Fitting a minibinder to a bacterial CADD family protein

The surface this binder covers is mostly helical, with an exposed tryptophan, a leucine and a valine set among acidic, basic and polar side chains. It belongs to a bacterial CADD family protein with a putative role in folate metabolism. The binder is a 93-residue minibinder that lays its first two helices against this patch. Every complex described here is a computed model, and every binding outcome is a prediction rather than a measurement.

The target sequence, which may be one domain of the protein, is: MDWKTIDAAIEDLSLLKHPFYQAWTAGQLTKEDLRVYAQEYYHMERNFPRLVSRVHSNCLDAETRRLLVENLVDEELGADNHRELWLRFAEGLGLSREEVVSSEPSPKTRASFESLMSLCSGDVVDGLAALYAYESQLPRVSESKIQGLKNFYGMTDAKALGFFTVHKTADVWHSQVERKAIEAAGGDAARVKAAAQTACEALRGFLDGVDRDTRLKREPMVCAAS

The starting binder is: MRATIMQLEAILDILDEHSDDPDEYRHMLQTYLFPKARRILENMLASGYDPEASRGFIRILDGADPARMTPDEQEAFLRRLARDAIADIRRNE

Predicted starting complex, target first:
């Protein structure tokens, strides 16, 4: 499998190159921007295990399918499951859990998740590639988010940062296991690349929606120093 | 046992492709890879694979104290453990 070419394609569409995450890294978001983001991403996070379950459902090989069960365990089980960790982050921003849980996802957030689910509902290779494109980026994205939160927003509490701390390491494992699953499924590199690019575009579309509802909504009061 | 071999190979790949940041690498080794190796070996034992060999690998892992090891020592230990377990499984297939 040509992982160099696939990873280069993911890097070309990297979430860290998106203006919203660049603004995060530069301290250019307001705290209210972060609150909007936390409410929108809750819907991506609470639904992410459904993507894994859908790929698991389509995977006929029992040995390969078991690898996805281990990933599901990380997402769903225990006192520190990933949905709970996200709610702790949101509380660190001053949101109540009720506000986050009852929020409605924007059309862009819905479209992003539905595009990912469409990939996961088809051929198992396309679904695995979508999971890989998502999770292979999260270690670096999580580190960047921690640094921004510490440097510009005063968030240093380990409880509030726990989601990002976990995703610095768990998704290194998840993405490597997904590589093995793709190889076992006999994935074609061109197919894997195309599905990964589609997943990256869906994730960037999510950030387009958040950016529209935060930074871009503040026009025309943009600083003249541009 | 294919899943077990795939997971042990994932450990080797992570060791080969790790971050250049020494603090990130130490964190990955101590808090994630050592516990994951333990879980892989426990699942191997629970599956009924050669229980004596499985318990032997678990004893080797449990004899290590990652907190007292350098990252280079931790990496070498995990690499050897993974390679030895893969080789054992392949000899018995």
């Amino acid at each position: 499998m040509d992982w160099k070419t696939i990873d280069a394609a993911i890097e070309d569409l990297s979430l860290l190159k998106h203006p919203f995450y660049q603004a995060w890294t530069a301290g250019q978001l307001t705290k209210e921007d972060l609150r909007v983001y936390a409410q929108e991403y809750y819907h991506m996070e609470r639904n992410f295990p459904r993507l894994v379950s859908r790929v698991h459902s389509n995977c006929l090989d029992a040995e390969t399918r078991r690898l996805l069960v281990e990933n599901l365990v990380d997402e769903e089980l225990g006192a520190d499951n990933h949905r709970e960790l996200w709610l702790r982050f949101a509380e660190g921003l001053g949101l109540s859990r009720e506000e986050v849980v009852s929020s409605e996802p924007s059309p862009k957030t819905r479209a992003s998740f539905e595009s990912l689910m469409s990939l996961c509902s088809g051929d198992v290779v396309d679904g695995l590639a979508a999971l890989y494109a998502y999770e292979s980026q999260l270690p670096r994205v999580s580190e960047s988010k921690i640094q921004g939160l510490k440097n510009f927003y005063g968030m240093t509490d380990a409880k509030a940062l726990g989601f990002f701390t976990v995703h610095k390491t768990a998704d290194v494992w998840h993405s490597q296991v997904e590589r093995k699953a793709i190889e076992a499924a006999g994935g074609d590199a061109a197919r894997v690349k195309a599905a990964a690019q589609t997943a990256c575009e869906a994730l960037r579309g999510f950030l387009d929606g958040v950016d529209r509802d935060t930074r871009l909504k503040r026009e025309p009061m943009v600083c003249a120093a541009s | 046992m294919r899943a077990t071999i795939m997971q042990l190979e994932a450990i080797l790949d992570i060791l080969d492709e790790h971050s250049d940041d020494p603090d990130e690498y130490r964190h990955m080794l101590q808090t994630y890879l050592f516990p994951k190796a333990r879980r892989i070996l426990e699942n191997m034992l629970a599956s009924g694979y050669d229980p004596e060999a499985s318990r032997g690998f678990i004893r080797i892992l449990d004899g290590a104290d990652p907190a007292r090891m350098t990252p280079d020592e931790q990496e070498a230990f995990l690499r050897r453990l993974a390679r030895d377990a893969i080789a054992d499984i392949r000899r018995n297939e």

The binder's first helix runs from Arg2, paired with target Asp61, past target Leu67 and Trp173, to Glu17, paired with target Arg179. Its second helix meets target Thr169, Trp173 and Glu70. A script chooses the substitutions, and each design is built on and compared with the best one so far, called the template.

The first design combines A3M and K36R, and predicted affinity increases. In the first helix, Met3 keeps alanine's backbone hydrogen bond to target Glu63 and its contact with Leu67, but rests against Arg66 instead of Glu63. In the second, Arg36 lies against target Trp173 as lysine does and adds salt bridges to Glu70 and Asp74, which suit its broad, positively charged tip. Binder Ala10 also picks up target Gln176. Either substitution could be responsible, and both enter the template.

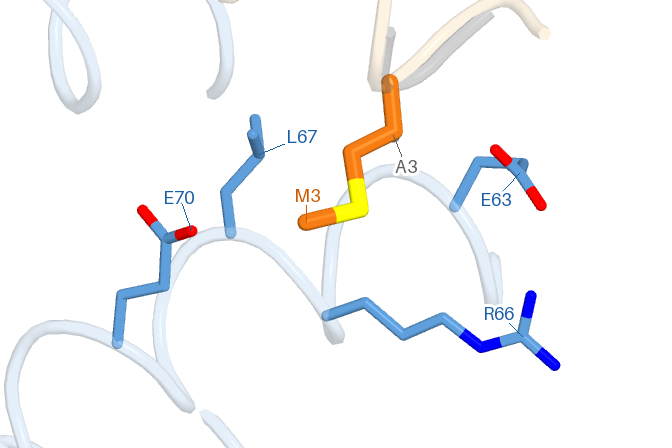
A3M beside target Glu63, Arg66, Leu67 and Glu70, with the old side chain in gray, the new one in orange and target residues in blue. Each close-up shows one of several predicted models, with close polar atoms joined by dashes; the text goes by what most predictions agree on, which may be fewer bonds.

Next come M6A and E17K, which give a large predicted loss. In the template's first helix, Met6 spans target Leu67 and Lys180, while Glu17 hydrogen bonds to Gln176 and pairs with Arg179. The variant has no reliable placement on the target, so any explanation is an inference from the old contacts. Alanine probably leaves a gap, and lysine would face another positive charge.

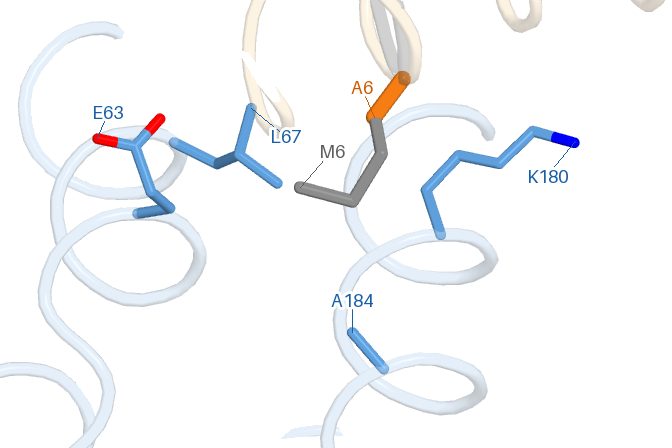
M6A laid onto the template's pose, near target Glu63, Leu67, Lys180 and Ala184.

With M6E and E24F, predicted affinity decreases sharply. Glutamate at binder position 6 would put a charge against target Leu67, where methionine offers a nonpolar surface. Phenylalanine would remove the close approach of Glu24, in the second helix, to the similarly charged target Glu143. That looks helpful in principle, but no dependable complex emerges and the two effects cannot be separated.

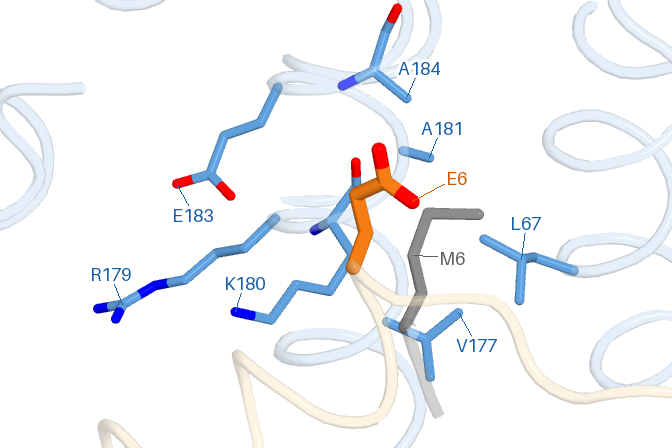
M6E overlaid on the template's pose, with target residues including Leu67, Val177, Lys180 and Ala184.

Pairing Q7K with E17D produces a large predicted loss. The template's Gln7 sits between target Leu67 and Trp173 and hydrogen bonds to Glu70. Lysine might pair with that glutamate, but would bring a charge close to two hydrophobic side chains. Aspartate at position 17 keeps its charge yet may be too short to reach target Arg179. The binding geometry is uncertain, so both ideas remain tentative.

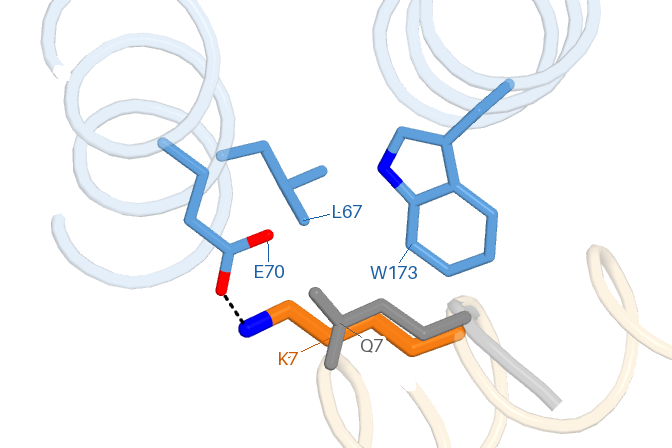
Q7K among target Leu67, Glu70 and Trp173.

R36F is tried alone, and predicted affinity decreases greatly. Binder Arg36 both lies against target Trp173 and pairs with Glu70 and Asp74. Phenylalanine could in principle stack on the tryptophan, but it offers the acids no hydrogen bond donor, and the model finds no convincing fit. This suggests that the position needs a flexible side chain with a polar end.

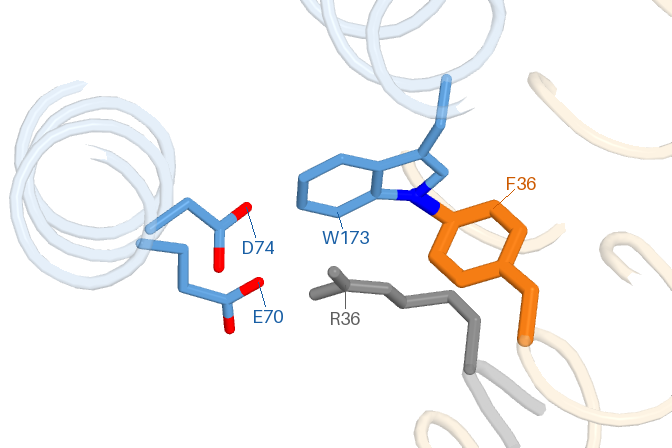
R36F next to target Glu70, Asp74 and Trp173.

Two substitutions in the first helix, E9H and I14V, bring a large predicted loss. Glu9 only grazes target Lys180 in the template, whereas Ile14 nestles among Val172, Trp173 and Gln176. Valine is one carbon smaller and may underfill that space. It is the more natural suspect, though with no trustworthy structure for the variant, the histidine cannot be cleared.

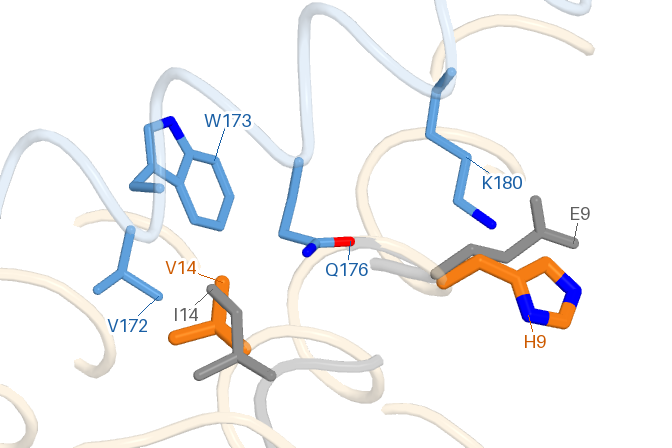
I14V and E9H with target Val172, Trp173, Gln176 and Lys180.

When D13Y accompanies R36H, predicted affinity decreases steeply. The substitutions remove charged partners from both helices: Asp13 pairs with target Lys180, and Arg36 with Glu70 and Asp74. Tyrosine is neutral, and histidine is shorter than arginine and usually uncharged. Losing those salt bridges could explain why the binder no longer settles into a clear position.

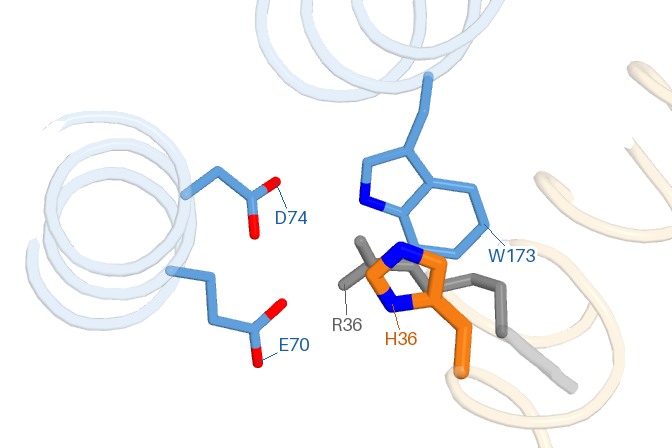
R36H alongside target Glu70, Asp74 and Trp173.

The design carrying I14W and M28E shows a large predicted loss. Tryptophan is probably too bulky for the space Ile14 fills beside target Trp173. In the second helix, Met28 covers target Thr169 and Val172, which offer no countercharge to a glutamate. Crowding and a poorly placed charge are both plausible, but the modelled complex is too uncertain to show either.

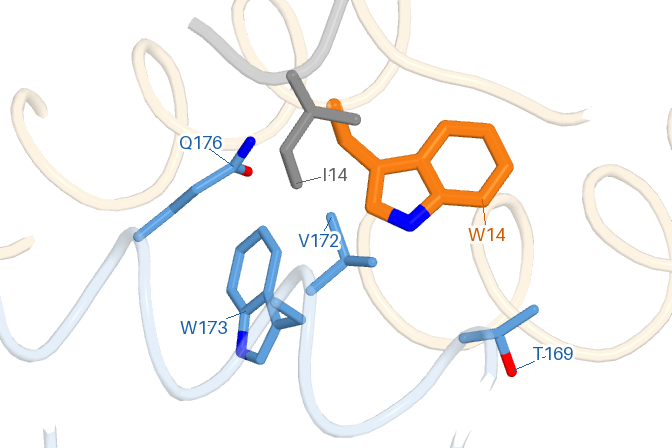
I14W with target Thr169, Val172, Trp173 and Gln176.

M3K together with I14S also gives a large predicted loss. Binder Met3 rests on target Arg66 and Leu67, so a lysine there risks repulsion from the arginine. Serine at position 14 gives up most of the nonpolar surface that meets target Val172 and Trp173. No clear binding mode emerges to distinguish these explanations.

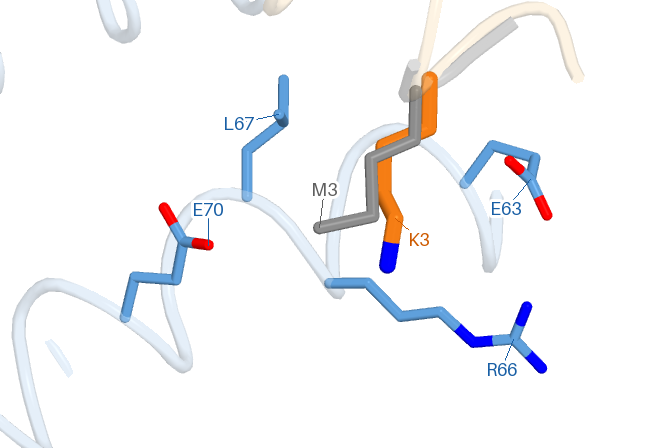
M3K placed on the template's pose, beside target Glu63, Arg66, Leu67 and Glu70.

For E17H with E24Q, predicted affinity decreases. His17 makes no lasting contact, giving up glutamate's links to target Gln176 and Arg179. Gln24 removes the negative charge near target Glu143 but merely brushes Lys168, and binder Tyr32 gains a hydrogen bond to target Asp74. The cost at position 17 seems to outweigh any relief elsewhere, and the template stands.

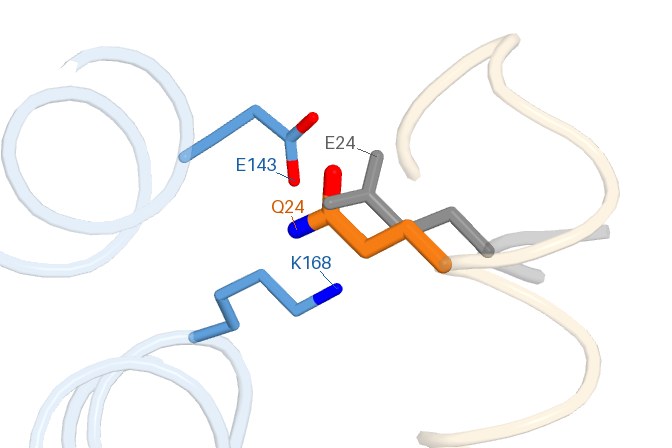
E24Q near target Glu143 and Lys168.

Combining I11S and M28R leads to a large predicted loss. Ile11, in the first helix, leans on target Trp173, and a small polar serine would probably leave that ring less covered. Arginine would bring a charge to Met28's place on target Thr169 and Val172, near the positive Lys168. The variant cannot be placed with confidence, and either change may be to blame.

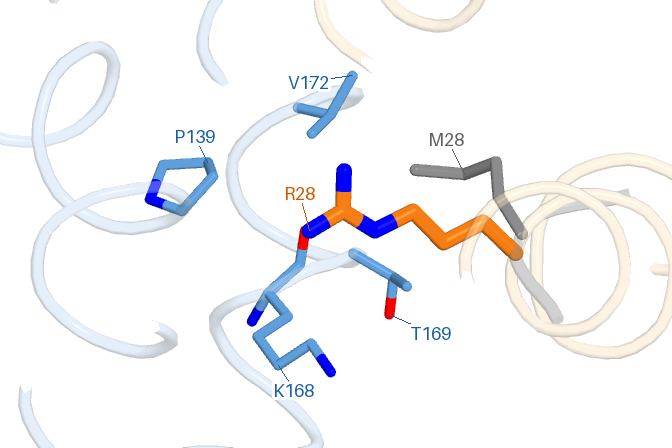
M28R superimposed on the template's pose, with target Pro139, Lys168, Thr169 and Val172.

I14F on its own causes a large predicted loss. Phenylalanine is hydrophobic like the isoleucine it replaces, yet it yields no credible complex. The space among target Val172, Trp173 and Gln176 therefore appears to select for shape, accepting a compact branched chain more readily than a broad, flat ring.

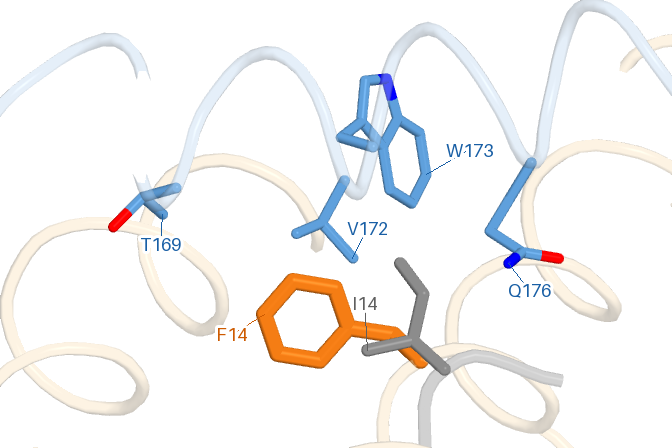
I14F beside target Thr169, Val172, Trp173 and Gln176.

With I14R and R36W, predicted affinity decreases by a wide margin. Arginine would put a long, charged chain into Ile14's largely nonpolar niche, while tryptophan would forfeit Arg36's salt bridges to target Glu70 and Asp74. Both positions border target Trp173, so the unresolved binding mode may reflect disruption around that ring.

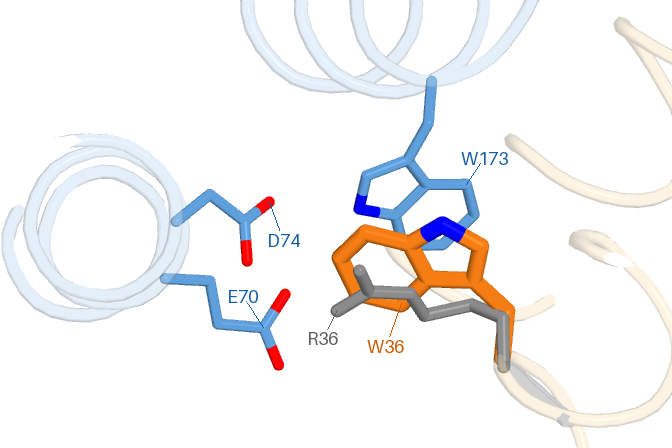
R36W laid onto the template's pose, near target Glu70, Asp74 and Trp173.

E9Q and I14S together give a predicted loss. Gln9 loses the faint contact with target Lys180, and Ser14 only skims Thr169 in place of isoleucine's snug fit. The binder shifts: its Met6 reaches target Trp173, and its Asp21 and Glu24 pair with target Lys150. Meanwhile Arg2 lets go of target Asp61 and Glu63, and Met3 loses its backbone hydrogen bond. The movement suggests that Ile14 helps hold the first helix in register.

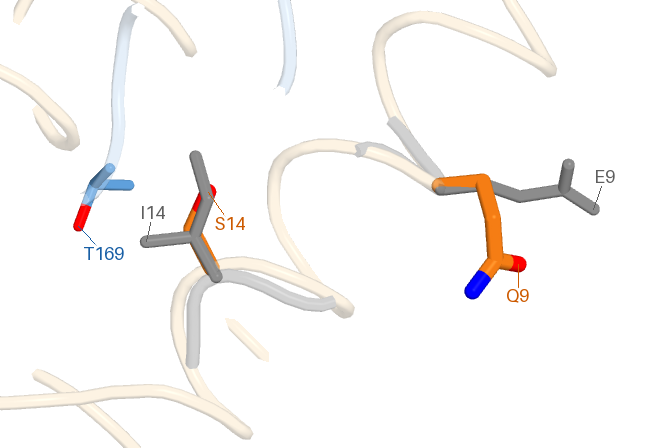
I14S and E9Q with target Thr169, the old binder laid onto the new pose.

E24M is tried alone, and predicted affinity increases greatly. Where Glu24 holds a negative charge close to target Glu143, methionine settles against both Glu143 and Pro139. Binder His27 also comes into contact with target Thr169. The likely benefit is that repulsion gives way to flexible, neutral packing. The earlier phenylalanine and glutamine remove the charge too, but their partner substitutions may mask any benefit. Met24 joins the template.

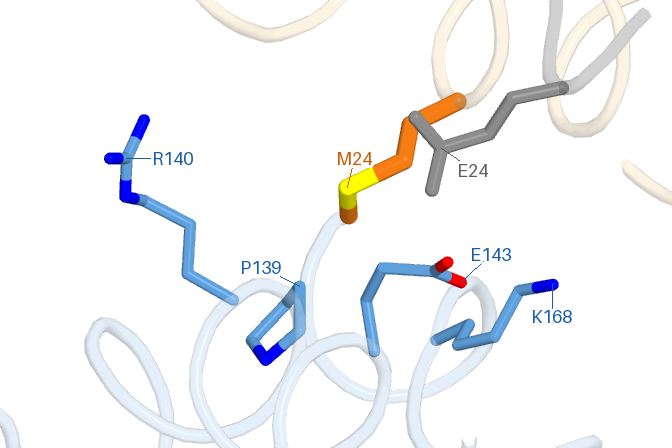
E24M among target Pro139, Arg140, Glu143 and Lys168.

On this template, Q7V and R36W produce a large predicted loss. Binder Gln7 and Arg36 each touch target Trp173 while engaging Glu70, through a hydrogen bond and a salt bridge respectively. Valine has no polar group, and tryptophan is bulky and uncharged. The model gives no reliable arrangement, plausibly because target Glu70 loses both partners.

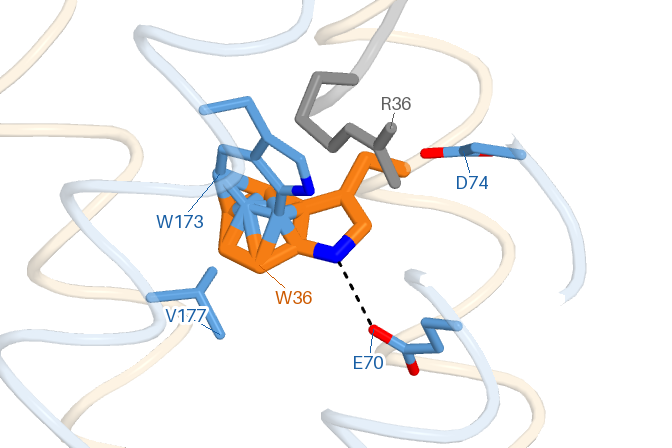
R36W with target Glu70, Asp74, Trp173 and Val177.

Y32L and R36Q, both in the second helix, bring a predicted gain. Leu32 keeps tyrosine's contacts with target Thr169 and Trp173 and trades Ala170 for Val172. Gln36 stays against Trp173 and replaces the salt bridge to Glu70 with a hydrogen bond, so a positive charge appears dispensable here. Some packing disappears: binder Met24 leaves target Pro139, His27 leaves Thr169, and Met28 leaves Val172. A better fit around the tryptophan may compensate, though neither substitution can be credited alone. Both are kept.

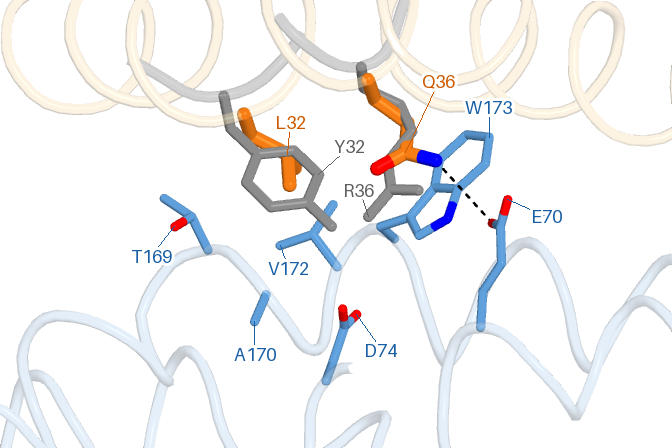
Y32L and R36Q beside target Glu70, Asp74, Thr169, Ala170, Val172 and Trp173.

That design is the best overall. It carries A3M, E24M, Y32L and K36Q relative to the start, with a large predicted gain and a confidently modelled interface.

Its sequence is: MRMTIMQLEAILDILDEHSDDPDMYRHMLQTLLFPQARRILENMLASGYDPEASRGFIRILDGADPARMTPDEQEAFLRRLARDAIADIRRNE

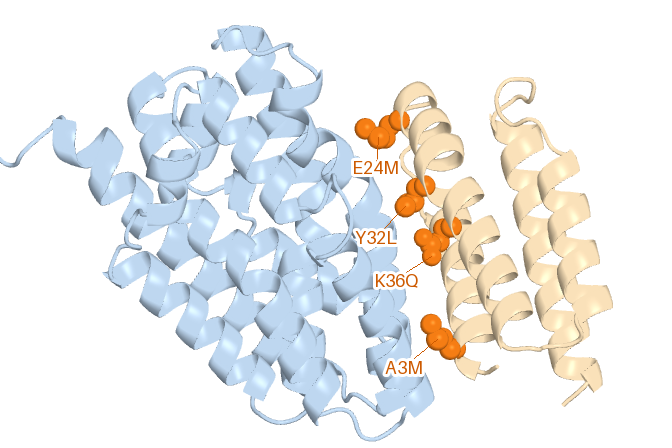
The whole final complex, with the target in pale blue, the binder in pale orange and side chains that differ from the start as orange spheres.

The predictions favor a binder that surrounds target Trp173 with compact aliphatic side chains, here Ala10, Ile11, Ile14, Leu32 and Ile40. Position 14 looks especially particular: every design that replaces its isoleucine fares worse, although only phenylalanine is tested alone. Methionines at binder positions 3 and 6 cover target Leu67. Target Glu70 is best met by flexible hydrogen bond donors, supplied by Gln7, Gln36 and Asn43, with Arg39 pairing with both Glu70 and Asp74.

At the rim, the models favor complementary charges, with binder Arg2, Asp13 and Glu17 facing target Asp61, Lys180 and Arg179. They also favor a neutral methionine at position 24, which ends up against target Lys168. The clearest things to avoid are an acid beside target Glu143 and aromatic rings at binder positions 14 and 36. Less directly, the paired substitutions argue against shrinking or charging the nonpolar side chains that cover target Leu67, Val172 and Trp173.